Side-chain replacements in an antibody Fv against a streptococcal RelE/StbE toxin

The target is an addiction module toxin of the RelE/StbE family from Streptococcus.

Target sequence: MDYKVRFTEQARQDLDDIFIYYSTEFSENIAKKVITRLQQTSNLLMFSPEGGINFDHKIGYSLYQGNSLRMIVSKQYLLFYLIHEKEVHILRIINSRTDYLNQLDHLFQHIQD

Starting Fv, with VH and VL each numbered sequentially: VH: QVQLQESGPGLVKPSETLSLTCTVSGFSVSSYWLHWVRQAPGKGLEWLGVIDPSGITSYNTPFTSRLTISVDTSKNQFSLKLSSVTAADTAVYYCARDKQGILDHWGQGTLVTVSS VL: EIVLTQSPDFQSVTPKEKVTITCRASQSVFVDLHWYQQKPDQSPKLLIKHAEVLSSGIPSRFSGSGSGTDFTLTINSLEAEDAATYYCQQADPDTVTFGQGTKLEIK

Nothing here is measured in the laboratory: the structures and the effects on binding are all computational predictions.

Step 1. What does VH S54->R, in CDR-H2, do to the interaction with the target? Result: It is predicted to tighten the interaction. The serine forms a hydrogen bond with target D99, whereas the arginine only brushes target D99 and L101, so the direct contacts do not explain the gain. One possibility is that a positive charge near the acidic D99 is favorable even without close pairing. VH R54 becomes part of the parent sequence, the best design so far, on which the next replacement is made.

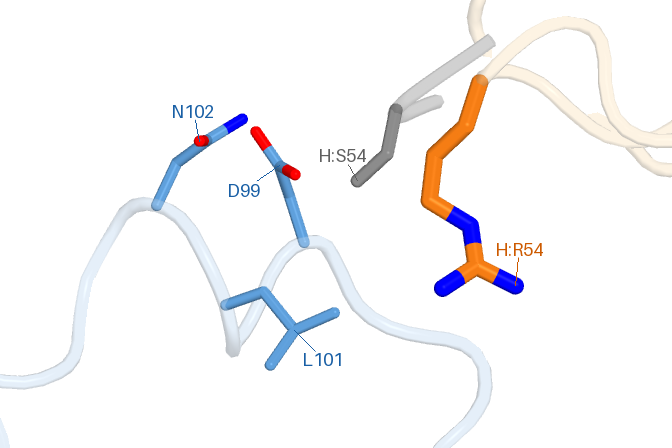
VH S54->R beside target D99, L101 and N102, with the old side chain in gray, the new one in orange and target residues in blue. Each close-up shows one of several predicted models, with close polar atoms joined by dashes; the discussion ignores those that don't recur across predictions.

Step 2. Would combining VH Q100->Y in CDR-H3 with VL F30->A in CDR-L1 give a better binder than the parent sequence? Result: No, the prediction is for a far worse binder. In the parent sequence, VH Q100 hydrogen-bonds to target N95, and the VL F30 ring lies against target K33, V34, R37 and K75. The variant cannot be placed reliably on the target, so its contacts are unknown. Tyrosine may be too bulky for the glutamine's site, and alanine gives up most of the ring's packing surface, but their effects cannot be separated. Neither is kept.

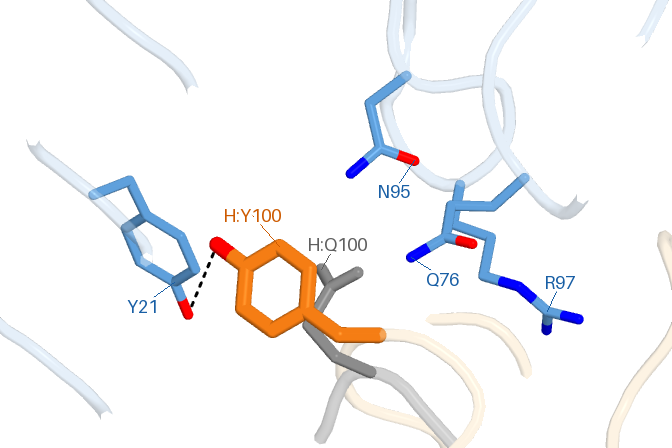
VH Q100->Y, shown with target Y21, Q76, N95 and R97.

Step 3. How does VH G101->L, in CDR-H3, look for binding? Result: Poor; predicted binding deteriorates. The glycine just grazes target R97, while the leucine packs against target Q76 and R97. Elsewhere, the backbone of VL A91 gains a hydrogen bond to target K75, but VL D32 loses its salt bridge to that lysine. In this setting, the added packing may not repay the disturbance around K75. The parent sequence keeps its glycine.

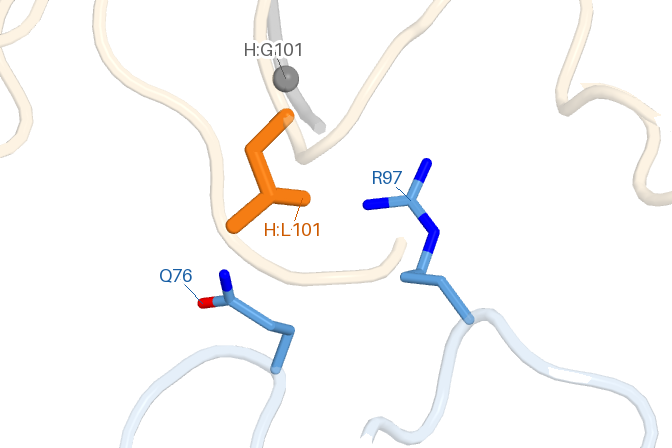
VH G101->L next to target Q76 and R97.

Step 4. Does binding survive VL E52->Y, in CDR-L2, intact? Result: No, it is predicted to weaken sharply. The glutamate hydrogen-bonds to target N29 and rests against I30, both in a helix. With tyrosine, no trustworthy bound arrangement emerges. A plausible reading is that this spot beside the helix suits an acidic side chain and accommodates a large neutral ring poorly. The replacement is dropped.

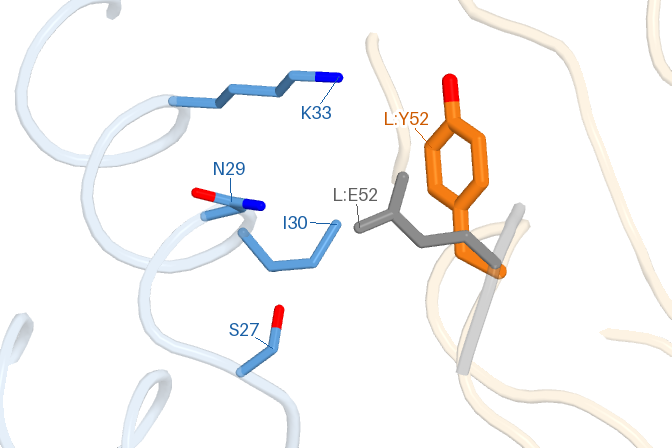
VL E52->Y with target S27, N29, I30 and K33.

Step 5. Is binding to the target preserved, improved, or reduced following VL D92->Y, in CDR-L3? Result: Greatly reduced, according to the prediction. The aspartate makes only glancing contact with target K75, and the variant's position on the target is uncertain. So faint a contact does not account for so large a loss. The ring might crowd the interface or alter the shape of the loop, though both ideas are conjecture. VL D92 stays.

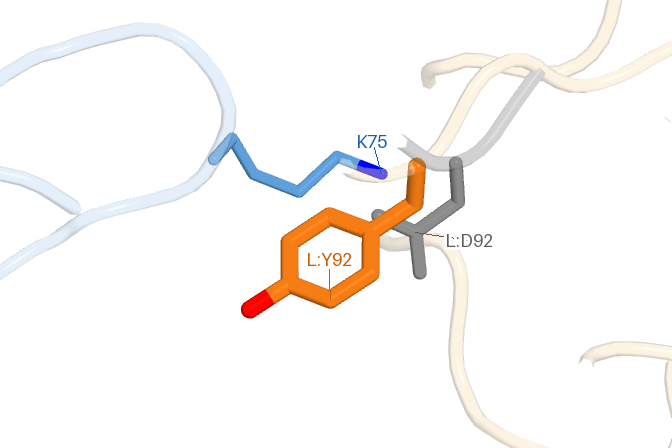
VL D92->Y near target K75.

Step 6. What do VL H50->Y and VL E52->D, made together in CDR-L2, do to the interaction? Result: They tighten the modelled interaction. Beforehand, VL H50 packs against target F26 and I30, while VL E52 engages target N29 and I30. Afterward the Fv sits differently, with VL Y50 lying across target I30, K33 and V34 and VL D52 forming a salt bridge with K33. The larger ring plausibly covers the nonpolar part of this helix face while the short acid meets the lysine's charged tip. The shift also reaches CDR-H3: VH K99 gains a hydrogen bond to the backbone of target E25 and packing against target F26, and VH Q100 gains a hydrogen bond to target Y21. In exchange, VH I102 no longer packs against target F26, nor VL F30 against target K33 and V34. The gain cannot be assigned to either replacement alone, and both enter the parent sequence.

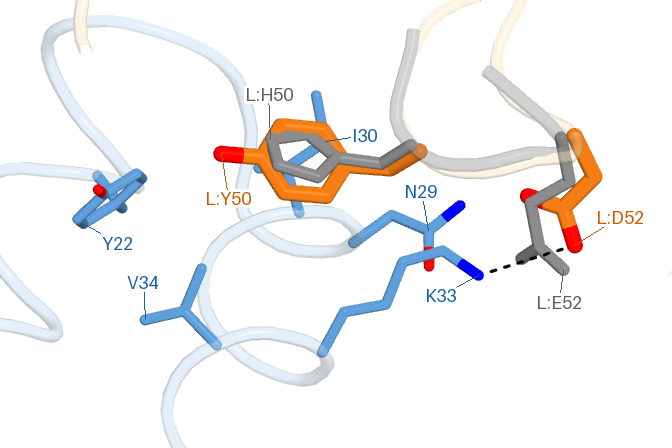
VL H50->Y and VL E52->D with target Y22, N29, I30, K33 and V34, the old binder superimposed on the new pose.

Step 7. Would VH D98->Q, in CDR-H3, give a better binder than the parent sequence? Result: No, it is expected to give a much worse one. The aspartate forms a salt bridge with target R97, and the glutamine variant has no dependable placement on the target. Glutamine can still hydrogen-bond, but it is longer and uncharged, which suggests that the charge pairing with R97 is an important anchor. VH D98 is retained.

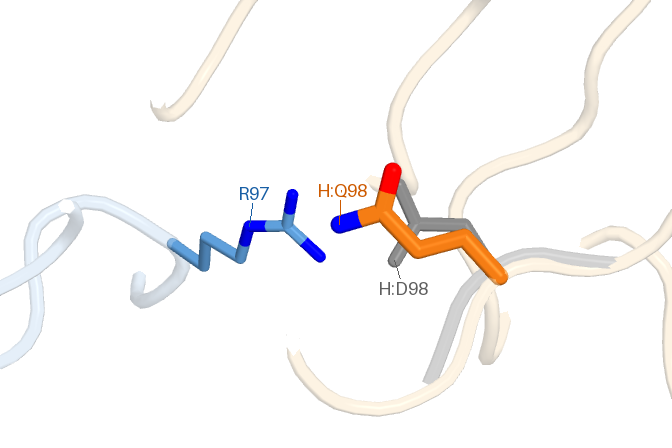
VH D98->Q beside target R97, with the variant superimposed on the earlier design's pose.

Step 8. How does VH G101->A, in CDR-H3, look for binding? Result: Unremarkable, with predicted binding about the same. Like glycine, alanine only skims target R97, and the backbone hydrogen bond from VL P93 to that arginine disappears. A methyl group seems to be tolerated here without reaching far enough to add useful packing. The parent sequence is unchanged.

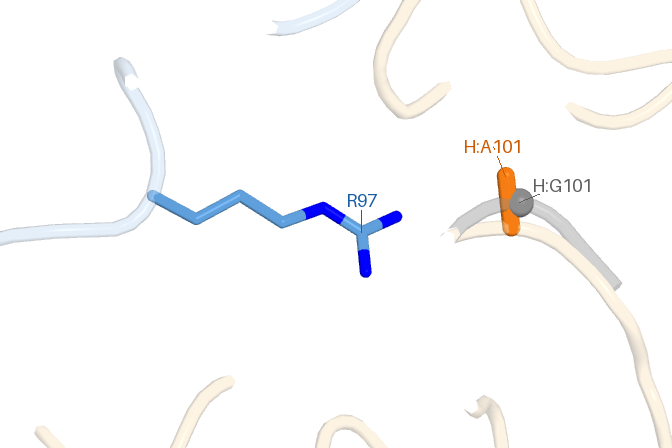
VH G101->A shown with target R97.

Step 9. Does binding survive VH R54->T, in CDR-H2, intact? Result: No, computed binding weakens greatly. At this stage the arginine lightly touches target S96, T98 and D99. Threonine makes no consistent contact with the target, and VL P93 also loses its packing against target Q76. These modest contacts hardly explain the size of the drop. Still, both serine and threonine fare worse than arginine, which points to a benefit from reach and positive charge near D99. VH R54 remains.

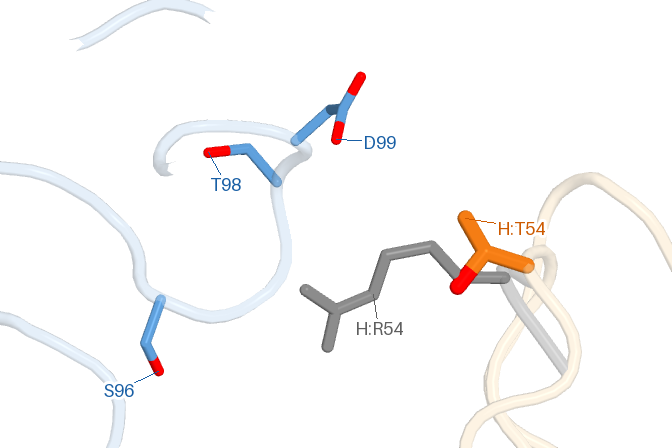
VH R54->T with target S96, T98 and D99.

Step 10. Is binding preserved, improved, or reduced following VH G101->L, now that the parent sequence carries VL Y50 and VL D52? Result: Predicted binding is improved. Where glycine has only marginal contact with target R97, this CDR-H3 leucine settles against target K75 and Q76. VL D92 gains a salt bridge with K75, while VL P93 loses its backbone hydrogen bond to R97. In step 3, the same leucine lies against Q76 and R97 and comes with the loss of a salt bridge. The shift in step 6 probably gives it a better site along the hydrocarbon portions of K75 and Q76, showing how a replacement's value can depend on the rest of the design. VH L101 joins the parent sequence.

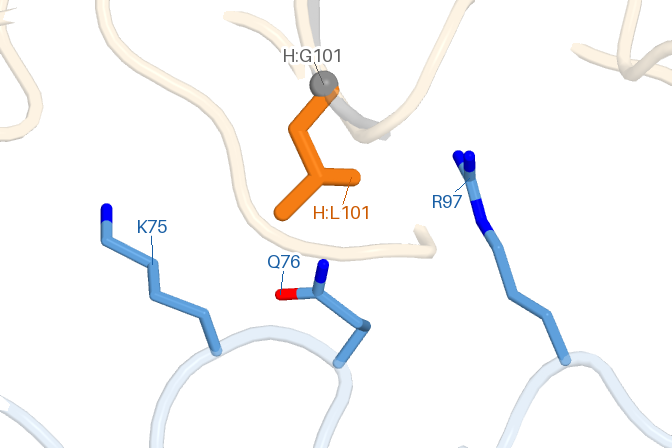
VH G101->L with target K75, Q76 and R97.

Step 11. What do VH K99->N in CDR-H3 and VL Y50->V in CDR-L2 together do to the interaction? Result: They are predicted to loosen it substantially. VH K99 forms a salt bridge with target E25, hydrogen-bonds to its backbone and packs against target F26. Asparagine keeps the packing and hydrogen-bonds to target Y21 and E25, but cannot pair charges. Valine at VL 50 retains the tyrosine's packing against target I30 and K33 and adds a backbone hydrogen bond to K33, yet no longer reaches V34. Elsewhere, framework residue VL K49 comes against target I30, and VH R54 loses the salt bridge to target D99 that it has in the current parent sequence. Lost charge pairing and reduced helix coverage may both contribute, in unknown shares. Both replacements are discarded.

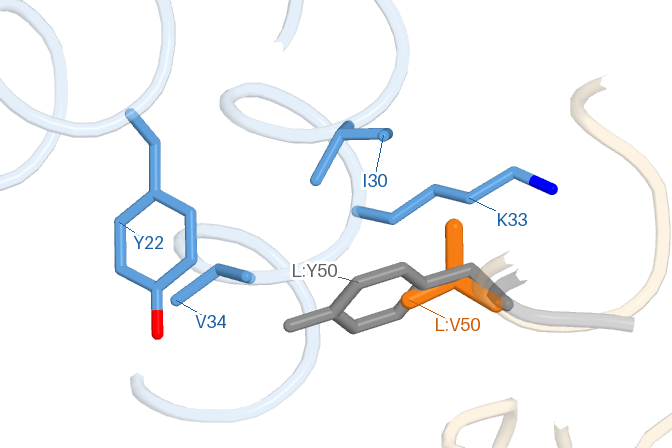
VL Y50->V with target Y22, I30, K33 and V34.

Step 12. Would VL D52->S, in CDR-L2, give a better binder than the parent sequence? Result: No, a far worse binder is predicted. The aspartate's salt bridge with target K33 gives way to a faint touch from serine. VL Y50 also stops packing against K33, and VH K99 loses its hydrogen bond to the backbone of target E25. The acid may therefore hold K33 where the tyosine can lie against it, besides supplying its own attraction. This fits step 4, where another neutral residue does poorly here. VL D52 is kept.

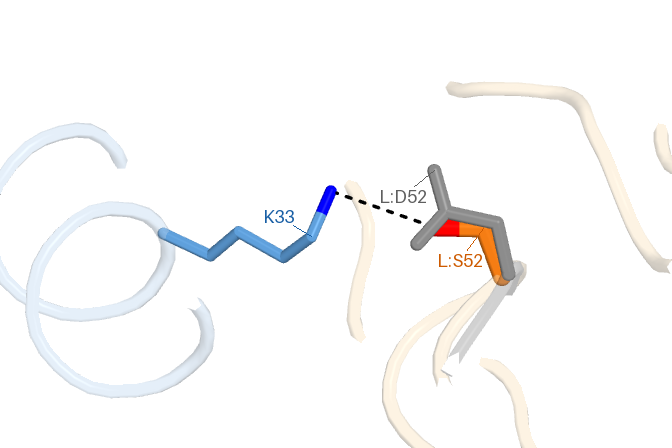
VL D52->S beside target K33.

Step 13. How does VL D92->N, in CDR-L3, look for binding? Result: Neutral, with modelled binding essentially unchanged. The salt bridge with target K75 dwindles to a slight contact, so this particular charge pair appears to contribute little, perhaps because K75 has other partners in VL. Asparagine is close to aspartate in size, which hints that the trouble with tyrosine in step 5 is bulk rather than lost charge, although the parent sequences differ. The aspartate stays.

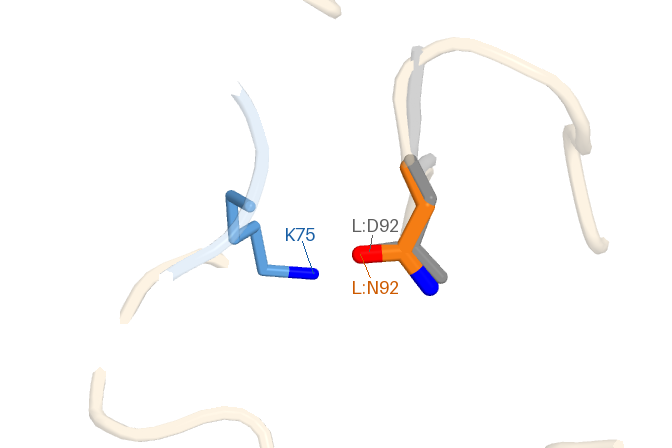
VL D92->N next to target K75.

Step 14. Does binding survive VH D98->E in CDR-H3, combined with VL Y50->L in CDR-L2, intact? Result: No, the prediction shows a large loss. Glutamate preserves the salt bridge with target R97. Leucine packs only against target I30, giving up the tyrosine's contacts with K33 and V34, and VL K49 again comes against I30. Reduced helix coverage is a reasonable suspect, as in step 11, but the longer acid could also strain the geometry at R97, and neither replacement is tested alone. The parent sequence stands.

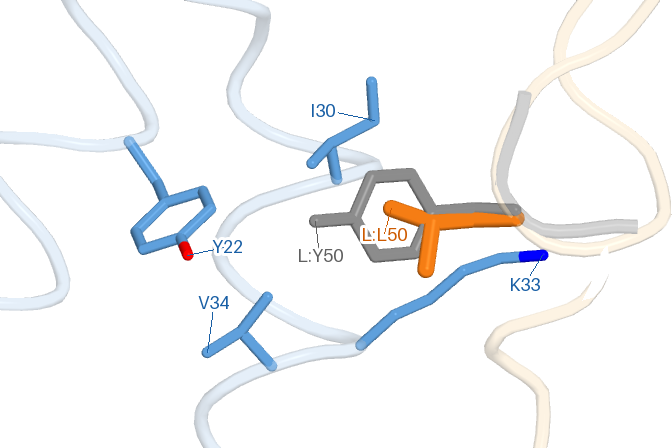
VL Y50->L with target Y22, I30, K33 and V34.

Step 15. Is binding preserved, improved, or reduced following VL F30->Y, in CDR-L1? Result: It is predicted to be preserved. Both rings pack against target R37 and Q40, and tyrosine adds a hydrogen bond to target T41. That bond brings no clear benefit, possibly because it merely replaces bonds to water. VL F30 is retained.

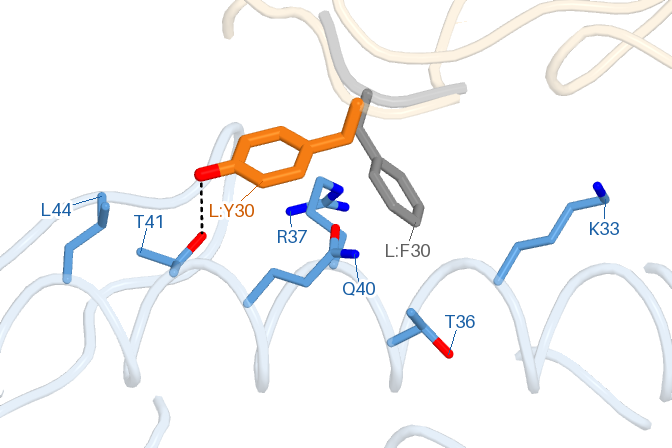
VL F30->Y with target K33, T36, R37, Q40, T41 and L44.

The best design overall carries VH S54->R, VH G101->L, VL H50->Y and VL E52->D. It is predicted to bind far better than the starting Fv, and its interface is modelled with confidence.

Final sequence: VH: QVQLQESGPGLVKPSETLSLTCTVSGFSVSSYWLHWVRQAPGKGLEWLGVIDPRGITSYNTPFTSRLTISVDTSKNQFSLKLSSVTAADTAVYYCARDKQLILDHWGQGTLVTVSS VL: EIVLTQSPDFQSVTPKEKVTITCRASQSVFVDLHWYQQKPDQSPKLLIKYADVLSSGIPSRFSGSGSGTDFTLTINSLEAEDAATYYCQQADPDTVTFGQGTKLEIK

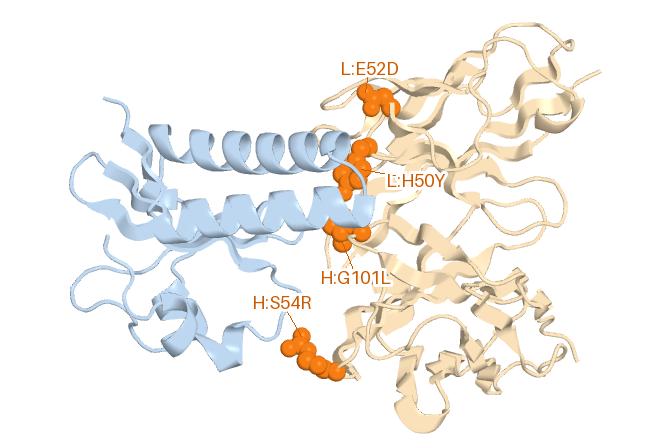
The whole final complex, with the target in pale blue, the binder in pale orange and the side chains that differ from the start as orange spheres.

Against this target, the predictions favor well-placed complementary charges: aspartate at VH 98 for target R97, aspartate at VL 52 for target K33, and arginine at VH 54 near target D99. Lysine at VH 99, paired with target E25, also looks worth keeping, though it is never varied alone. The charge at VL 92 appears dispensable when the side chain keeps its size.

For packing, the predictions favor tyrosine at VL 50 across target I30, K33 and V34, on evidence from paired replacements. Leucine at VH 101 suits target K75 and Q76 once VL Y50 and VL D52 are present, and either phenylalanine or tyrosine serves at VL 30 against target R37 and Q40. The final model also places VH W33 against target R97 and has VH Q100 hydrogen-bonding to target Y21, Y22 and Q76.

The predictions argue against neutral residues at VH 98 or VL 52, a short side chain at VH 54 and a bulky ring at VL 92. More tentatively, they disfavor smaller aliphatic residues at VL 50, as well as tyrosine at VH 100 combined with alanine at VL 30.